The starting design was an antibody Fv set against a mostly helical patch of its target, a MarR family transcriptional regulator from Gammaproteobacteria.

Target: MTTPQTPTLDNQLCFALYSASNAVIRLYRPLLEPFDLTYPQFLVMLALWQADNVPLKALSQRTRLDPGTITPIVKRLEAKGLLTRQSDADDERVKRVALTDAGRAIQAPLFEAHRCLYESMNPDKAALESLRQQCLGLLDQINRRLEP

Starting design: VH: DVQLQESGPSLVKPSQTLSLTCSVTGDTKNIQGWSWIRKFPGNRLEYMGYVMRRGYANYNPSLKSRISITRDTSKNQYYLDLNSVTTEDTATYYCANLALDYWGQGTLVTVSA VL: DIVLTQSPATLSVTPGNSVSLSCRASQSVNNQLHWYQQKSHESPRLLIKYASESVSGIPSRFSGSGSGTDFTLSINSVETEDFGMYFCQQDYSVPYTFGGGTKLEIK

Co-folded model of the target and the binder:
């Protein structure tokens, strides 16, 4: 029986999650580099491919990136010609984000490359789905505790 | 605007490699990749594949053992190589951007002995 | 591969009349269906993108509708310059595919 008061690096859930996340991001680098995307930029593109022309606030919520983090990411994607930012016609404080035709056009090539990566790993799909659900459950539990 | 121009041989012998060049002029800053498409006699269009600006390429599975699409971004040139051609590869060949909204004028390539 | 089936193969119309061209996909392509016009000795020209979105420089008599598997290109009041081939094309998944085309010709 291990003592509950002796934390080690190897027995910390936070380190396991941090390390696994970093490893996934490294795994995605060969997938994303040909498309000139960083991993956070890829998350923004994924969100826009599902729901285009949205307020920046909605995009921030979908990606779980706070405004100070997402704004530079969106600016860089705009500079690459993949999206535009527009002030709302009725409220200039509201910024909307919409894909350009160039941003829409890279979806299918990237999804094919993603599929090829996924299949090359020959993954246990049931195990990955179970892990994803466990991660989402943990996230929901933590977020409830962080609510003011 | 962007302009594309195909160049290369109009006649190729069977079993040889068909090599075409797409030369691109104009403002390419927002173009993420380049495609090759061909139109057979009888008006059938076939998407052959693409190359991304940074070099990732993907090919129609019907061609993948014979096709290579490459680029030289310093020259704004994109290349098609199709190996081991037969008379069934006779077609008009077009280059286009990835979104398929800018097309070259096309070049007819005949494969004949 | 996603097969796009266009009908009719040939459509004869008197200028001034309106027509509709059909494209059916073998599986859903969401809205990633595009329409092209190709006249003799010319390269394809994009008319409608993403099922129904207009393209700059294309006359407003061209319009598109549909989603999923069933798509329609409509030409309101056909003009003599509209005769030629019309193709649908999907970019939902690679390899991209084209329909077999509809020839629009003068009646």
């Amino acid at each position: 029986m291990t003592t509950p008061q002796t934390p080690t690096l190897d027995n910390q859930l936070c380190f396991a999650l941090y390390s696994a996340s970093n490893a996934v991001i490294r795994l995605y680098r060969p997938l994303l580099e040909p498309f000139d995307l960083t991993y956070p930029q890829f998350l923004v593109m994924l969100a826009l491919w599902q729901a285009d022309n949205v307020p920046l606030k909605a995009l921030s919520q979908r990606t779980r990136l706070d405004p100070g983090t997402i704004t530079p990411i969106v600016k860089r994607l705009e500079a690459k010609g993949l999206l535009t930012r527009q002030s709302d016609a009725d409220d200039e404080r509201v910024k909307r984000v919409a894909l350009t035709d160039a941003g829409r056009a890279i979806q299918a090539p990237l999804f094919e490359a993603h599929r090829c990566l996924y299949e090359s790993m020959n993954p246990d799909k049931a195990a990955l789905e179970s892990l994803r659900q466990q991660c989402l459950g943990l996230l929901d539990q933590i977020n409830r505790r962080l609510e003011p | 605007d962007v302009q594309l121009q195909e160049s290369g041989p109009s006649l190729v012998k069977p079993s040889q490699t068909l090599s075409l060049t797409c030369s691109v002029t104009g403002d390419t800053k927002n173009i993420q990749g380049w495609s090759w498409i061909r139109k057979f006699p009888g008006n059938r269009l076939e998407y052959m594949g693409y190359v991304m600006r940074r070099g990732y390429a993907n090919y129609n599975p019907s061609l993948k053992s014979r096709i290579s699409i490459t680029r030289d971004t310093s020259k704004n040139q994109y290349y098609l190589d199709l190996n081991s051609v037969t008379t069934e590869d006779t077609a008009t060949y077009y280059c286009a951007n990835l979104a398929l909204d800018y097309w070259g004028q096309g070049t007819l390539v005949t494969v004949s002995a | 591969d996603i097969v796009l089936t266009q009908s009719p193969a040939t459509l004869s119309v008197t200028p001034g009349n309106s027509v509709s061209l059909s494209c059916r996909a073998s599986q859903s392509v969401n809205n990633q269906l595009h329409w092209y016009q190709q006249k003799s000795h010319e390269s394809p020209r994009l008319l409608i993108k993403y099922a129904s979105e207009s393209v700059s420089g294309i006359p407003s008599r061209f319009s598109g509708s549909g989603s999923g598997t069933d798509f329609t290109l409509s030409i309101n009041s056909v003009e003599t310059e509209d005769f030629g081939m019309y193709f649908c094309q999907q970019d939902y998944s690679v390899p991209y595919t084209f329909g077999g085309g509809t020839k629009l010709e003068i009646k």

Residues are numbered sequentially along each chain, without an antibody numbering scheme. The heavy chain's second binding loop lay over target residues 33 to 36, while its first reached Lys80 and Leu82. Heavy Leu98 rested against target Ala105, Ile106 and Pro109. The light chain met target Asp101, Arg104, Ala108 and Glu112.

All structures and outcomes here were computed, and none was confirmed by experiment. Each mutant was compared with the parent, the best design up to that point.

## Mutant 1: heavy 50, light 53

This mutant had glutamate in place of heavy Tyr50, which lay against target Pro109, and aspartate in place of light Glu53, which formed a salt bridge with target Arg104. It came out far behind in the prediction. No reliable binding arrangement emerged, so neither edit could be singled out.

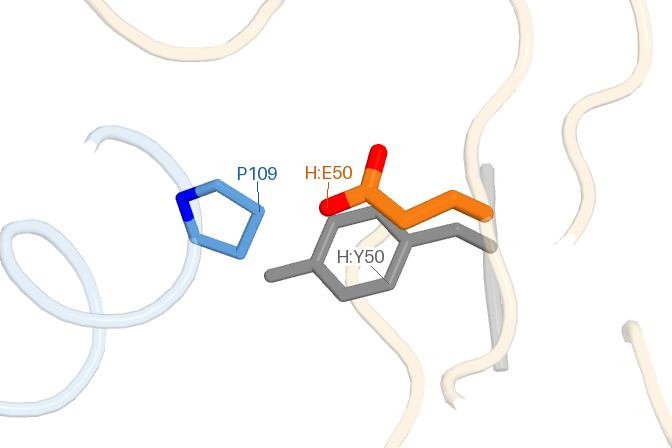
Glutamate in place of heavy Tyr50 near target Pro109, with the old side chain gray, the new one orange and the target blue. The close-ups each come from a single predicted structure, whose polar contacts are dashed; the text follows the consensus of the predictions, so the two can differ.

## Mutant 2: heavy 101, light 50

Serine went in place of heavy Asp101, which sat near the like-charged target Asp101, and phenylalanine in place of light Tyr50, which leaned on target Arg104. The pair was expected to hurt greatly. The complex could not be modelled with confidence, leaving the cause unknown.

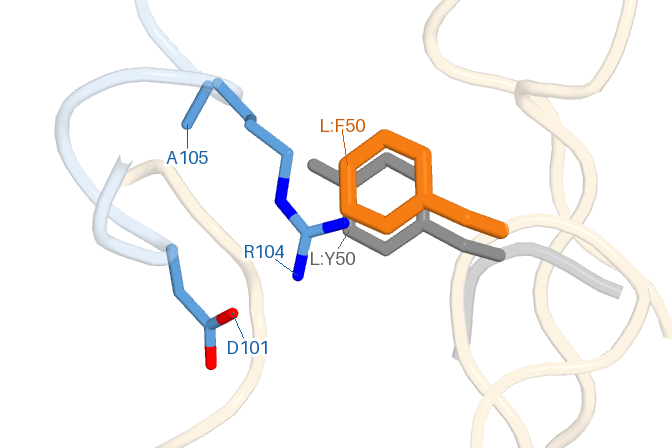
Phenylalanine in place of light Tyr50, with target Asp101, Arg104 and Ala105.

## Mutant 3: light 50

The only edit was aspartate in place of light Tyr50, the ring against target Arg104. The prediction put this mutant far behind.

The aspartate made a salt bridge with Arg104, but light Glu53 lost its own, and light Lys49 no longer nestled against target Asp101. Heavy Ala99 gained contact with that Asp101, and light Tyr96 a hydrogen bond to the target's Ala105 backbone. Apparently these could not make up for trading one salt bridge for another while giving up the tyrosine.

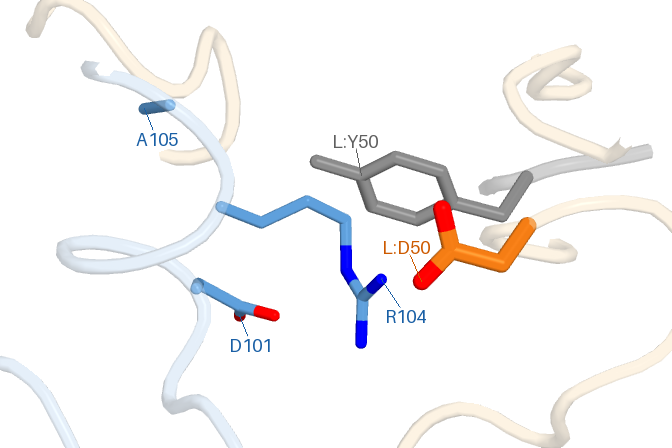
Aspartate in place of light Tyr50, with target Asp101, Arg104 and Ala105.

## Mutant 4: heavy 32

Isoleucine was tried in place of heavy Gln32, which hydrogen-bonded to the backbone of target Lys80 and touched Leu82 and Ile106. The edit was expected to hurt. Only the Ile106 contact survived, and a side chain that branches so near its backbone may have fitted this spot poorly.

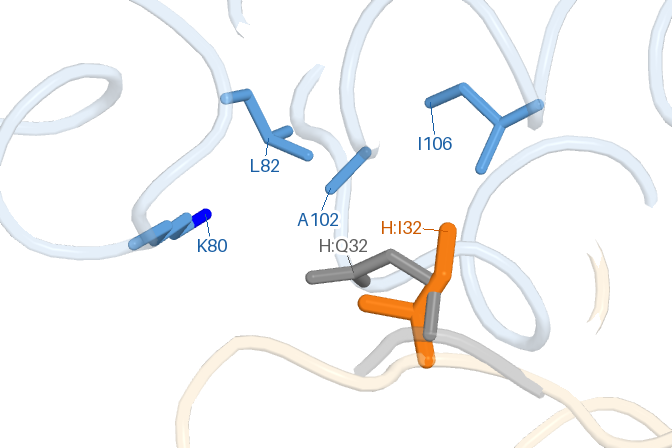
Isoleucine in place of heavy Gln32, with target Lys80, Leu82, Ala102 and Ile106.

## Mutant 5: heavy 30 and 100

Glycine stood in place of heavy Asn30, which grazed target Lys80, Gly81 and Ala102, and phenylalanine in place of heavy Leu100, which had no lasting target contact. The mutant fell behind in the prediction. Contacts at both positions were unchanged, though light Lys49 now lay near the like-charged target Arg104. This did little to explain the result.

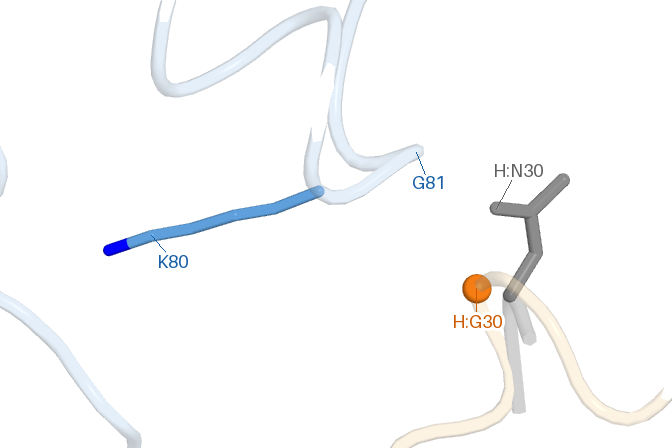
Glycine in place of heavy Asn30, with target Lys80 and Gly81.

## Mutant 6: heavy 30 and 50

Here threonine was put in place of heavy Asn30, at the fringe near target Gly81, and histidine in place of heavy Tyr50, against target Pro109. Together they were expected to hurt. Histidine kept the proline contact, and threonine brushed Gly81 and Ala102. Heavy Tyr56, however, lost target Phe35 and Ala113, so either edit may have unsettled that neighboring ring.

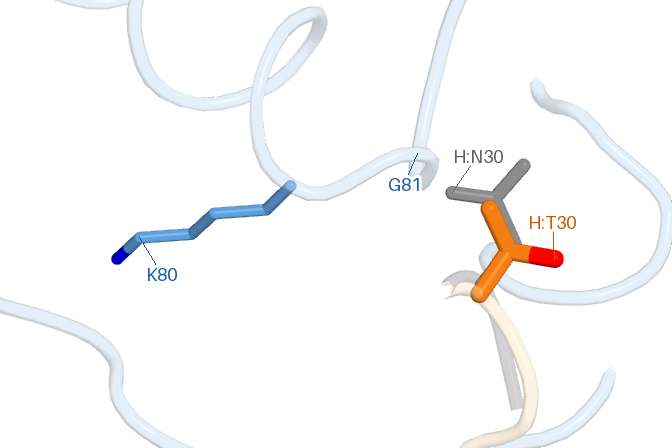
Threonine in place of heavy Asn30, with target Lys80 and Gly81.

## Mutant 7: heavy 58, light 50

Arginine in place of heavy Asn58, which skimmed target Glu112, accompanied aspartate in place of light Tyr50, beside target Arg104. This mutant came out far behind in the prediction. The arginine found no stable partner. The aspartate again paired with Arg104, and light Lys49 again lost its snug fit against target Asp101. Given mutant 3, the aspartate could have been enough to cause the setback.

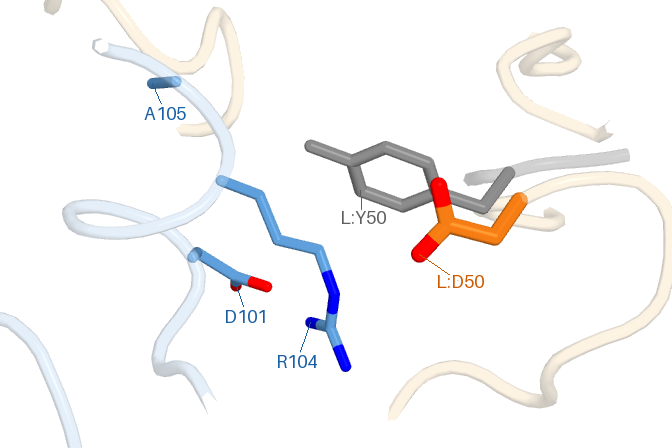
Aspartate in place of light Tyr50, with target Asp101, Arg104 and Ala105.

## Mutant 8: heavy 50

Valine was placed alone in place of heavy Tyr50, the ring on target Pro109. The mutant came out ahead in the prediction and became the parent.

Valine made no lasting target contact, but heavy Tyr56 now reached Pro109, while light Lys49 sat near target Arg104. A small nonpolar side chain probably left Tyr56 room to settle on the proline, something not seen with histidine in mutant 6.

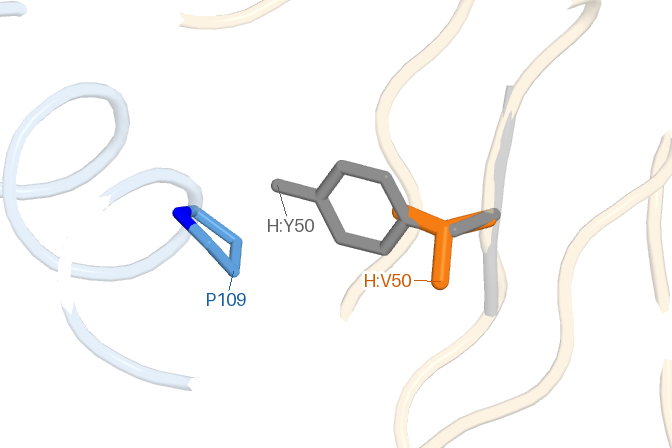
Valine in place of heavy Tyr50, with target Pro109.

## Mutant 9: heavy 32, light 92

The edits were alanine in place of heavy Gln32, which met target Lys80, Leu82 and Ile106, and arginine in place of light Tyr92, which grazed target Ala108. The prediction was about level with the parent, which was retained.

Alanine only brushed Ile106, arginine skimmed Gln107 and Ala108, and heavy Asn30 lost the hold it had in the parent on target Gly81. Either the Lys80 hydrogen bond was dispensable here or the arginine offset its loss.

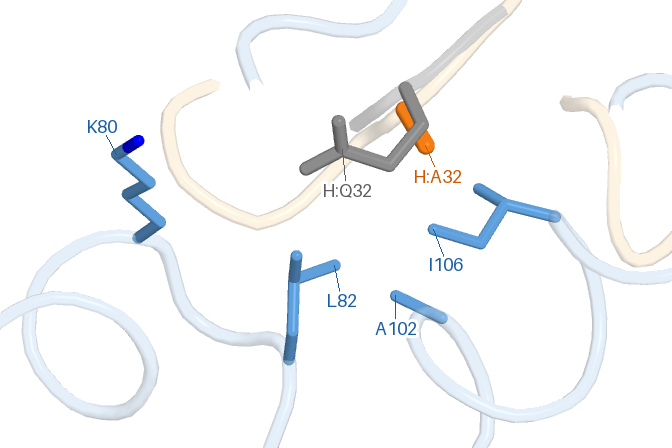
Alanine in place of heavy Gln32, with target Lys80, Leu82, Ala102 and Ile106.

## Mutant 10: light 92 and 93

Histidine went in place of light Tyr92 and methionine in place of light Ser93, both in slight contact with target Ala108. Little change was predicted, and neither was kept. Light Val94 gained target Pro109, but the new residues still only grazed Ala108, suggesting they were too peripheral to matter.

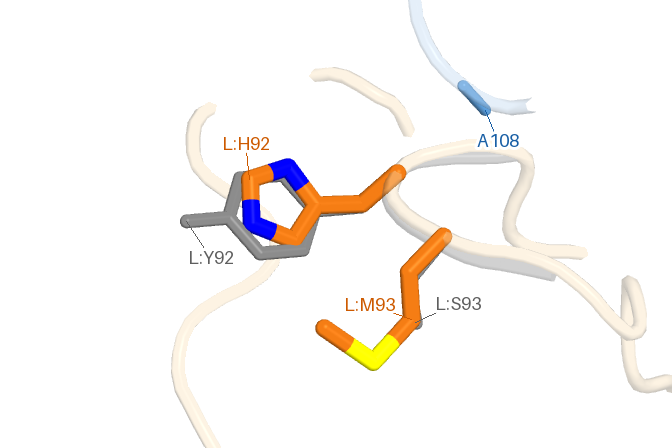
Histidine in place of light Tyr92 and methionine in place of light Ser93, with target Ala108.

## Mutant 11: heavy 54

This mutant carried asparagine in place of heavy Arg54, which in the parent formed salt bridges with target Glu33 and Asp36 and lay along Pro34. The edit was expected to hurt badly.

Asparagine still touched Pro34 and hydrogen-bonded to the backbones of Glu33 and Pro34, but both salt bridges were gone. Heavy Asn30, Gln32 and Tyr56 also lost their links to target Gly81, Lys80 and Pro109, respectively. The long, positive arginine had probably anchored the heavy chain at this acidic patch.

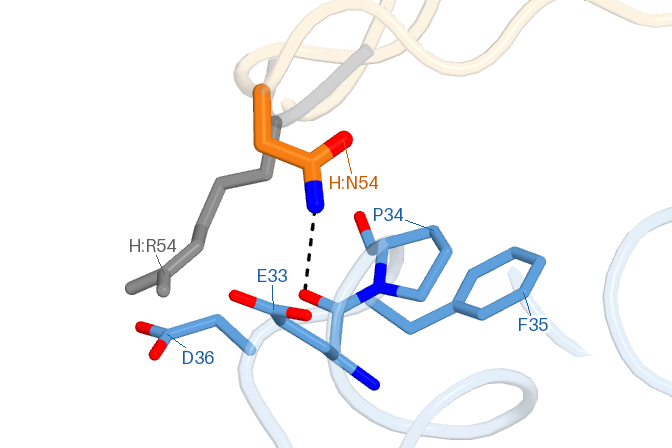
Asparagine in place of heavy Arg54, with target Glu33, Pro34, Phe35 and Asp36.

## Mutant 12: heavy 30 and 98

Serine was put in place of heavy Asn30, against target Gly81, and methionine in place of heavy Leu98, against target Ala105 and Ile106. The prediction left the mutant far behind. Serine made only glancing contacts. Methionine kept the leucine's partners and added Pro109, which heavy Tyr56 lost. The longer side chain may have crowded out the ring, although the two edits were not separated.

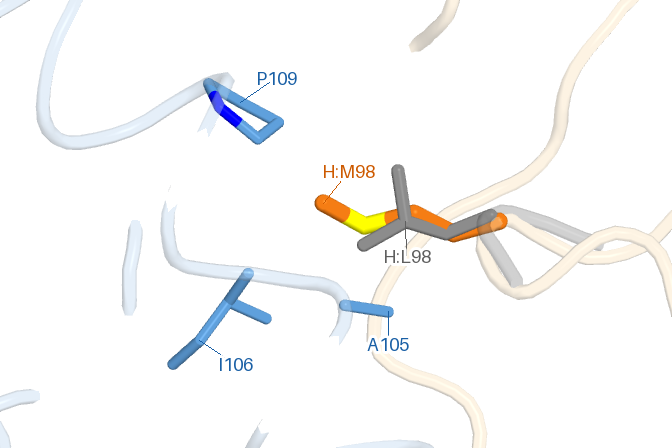
Methionine in place of heavy Leu98, with target Ala105, Ile106 and Pro109.

## Mutant 13: heavy 32, light 32

Lysine stood in place of heavy Gln32, the partner of target Lys80, Leu82 and Ile106, and histidine in place of light Gln32, which brushed target Gln107. The pair was expected to help, and both edits were carried forward.

Lysine preserved the backbone hydrogen bond and both nonpolar contacts and added Ala102, although heavy Asn30 slipped off Gly81. Histidine still only brushed Gln107. A long carbon chain tipped with a hydrogen-bond donor plausibly suited the heavy-chain site, but the credit belonged to the pair.

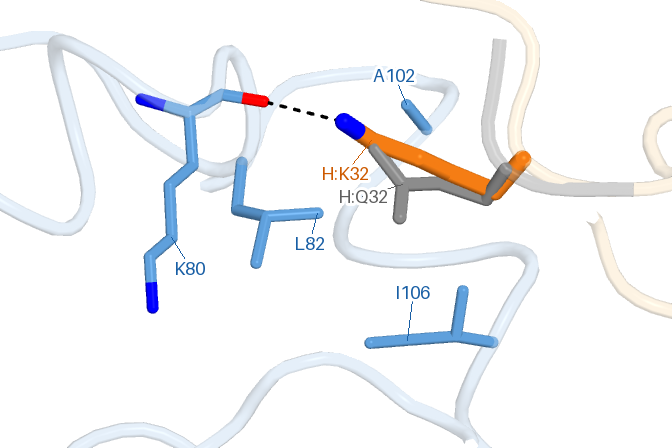
Lysine in place of heavy Gln32, with target Lys80, Leu82, Ala102 and Ile106.

## Mutant 14: heavy 53

Valine was tried in place of heavy Arg53, which had no consistent target contact. The prediction hardly moved, and the parent stayed. Valine made no lasting contact either, so this position probably lay outside the interface.

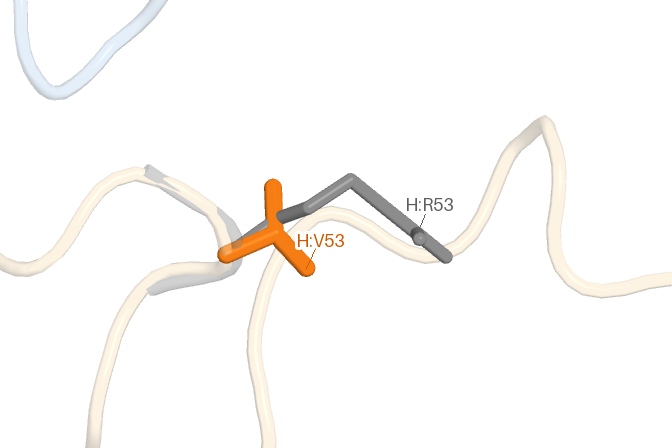
Valine in place of heavy Arg53, with no target residue near enough to draw.

## Mutant 15: heavy 100, light 91

Phenylalanine in place of heavy Leu100, which had no regular target partner, was combined with leucine in place of light Asp91, which grazed target Ala108. The mutant came out ahead in the prediction and became the parent.

Target contacts at both positions were unchanged and offered no explanation. Better packing between the antibody's own chains was one possibility. The same phenylalanine had appeared in mutant 5, which fell behind, so its individual effect remained unclear.

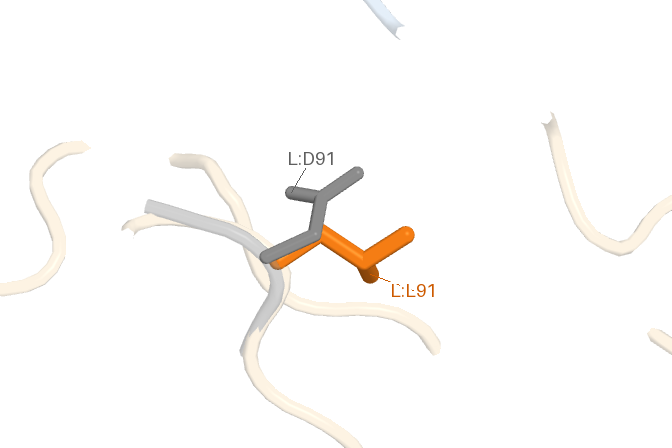
Leucine in place of light Asp91, with no target residue near enough to draw.

## Mutant 16: light 93

Glutamate went in place of light Ser93, on the edge of target Ala108. It was expected neither to help nor to hurt, and was not kept. The glutamate merely grazed Ala108, apparently with no partner for its charge.

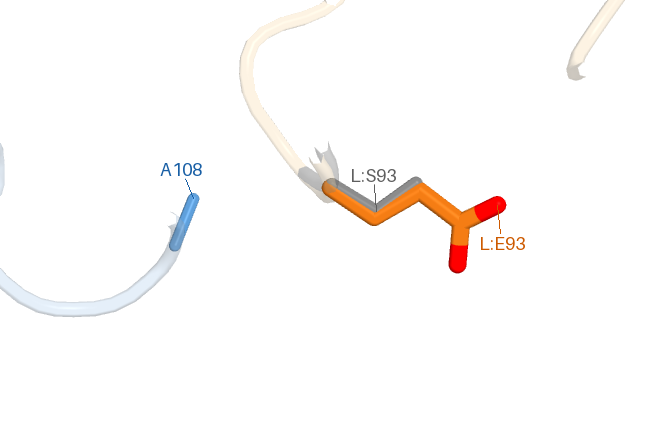
Glutamate in place of light Ser93, with target Ala108.

## Mutant 17: heavy 53, light 52

Threonine was put in place of both heavy Arg53 and light Ser52, neither of which held a target contact. The mutant drew about even in the prediction, and the parent stood. Both threonines likewise lacked lasting contacts, which probably explained the indifference.

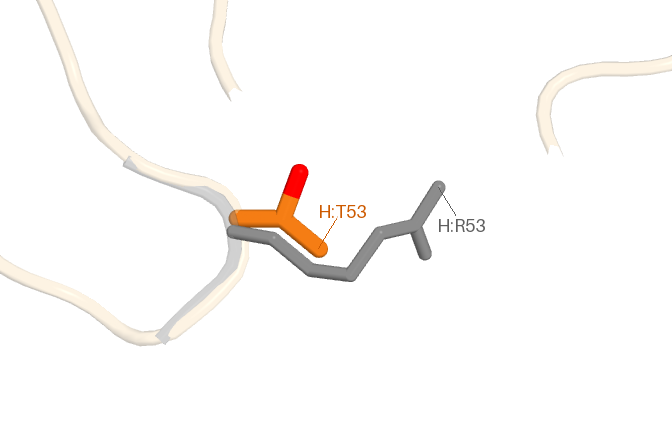
Threonine in place of heavy Arg53, with no target residue near enough to draw.

## What the predictions favored

Mutant 15 was the best design overall, far ahead of the start in the prediction and with a confidently modelled interface. It carried heavy Lys32, Val50 and Phe100 with light His32 and Leu91.

Final design: VH: DVQLQESGPSLVKPSQTLSLTCSVTGDTKNIKGWSWIRKFPGNRLEYMGVVMRRGYANYNPSLKSRISITRDTSKNQYYLDLNSVTTEDTATYYCANLAFDYWGQGTLVTVSA VL: DIVLTQSPATLSVTPGNSVSLSCRASQSVNNHLHWYQQKSHESPRLLIKYASESVSGIPSRFSGSGSGTDFTLSINSVETEDFGMYFCQQLYSVPYTFGGGTKLEIK

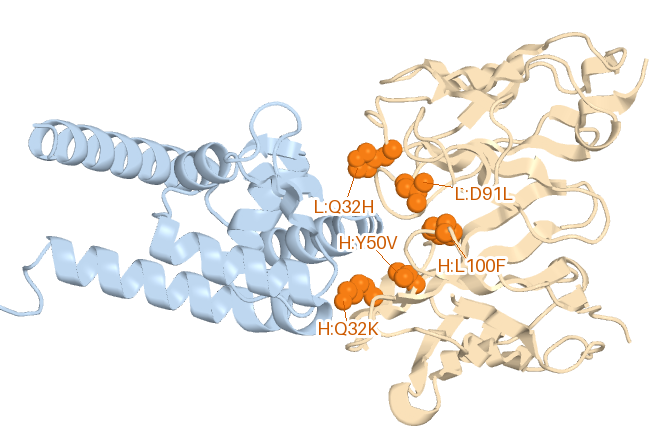
The whole final complex, with the target pale blue, the binder pale orange and side chains that differ from the start as orange spheres.

The predictions favored a long, positive side chain at heavy 54, facing target Asp36, and an aromatic ring at heavy 56, covering target Pro34, Phe35, Pro109 and Ala113. Beside these, heavy Met52 met Phe35 and Pro109, and heavy 50 did best small and nonpolar. Heavy Leu98 supplied a nonpolar surface for target Ala105 and Ile106. At heavy 32, the best design used lysine to span Leu82 and Ile106 and reach the Lys80 backbone.

On the light chain, the favored arrangement kept Tyr50 and Glu53 at target Arg104, with Lys49 paired to target Asp101. Heavy 53 and light 52, 92 and 93 appeared tolerant of change.

The clearest edits to avoid, as predicted, were asparagine at heavy 54, aspartate at light 50 and isoleucine at heavy 32. Changes at heavy 30, methionine at heavy 98 and polar replacements at heavy 50 also warranted caution, though they were only tested in pairs.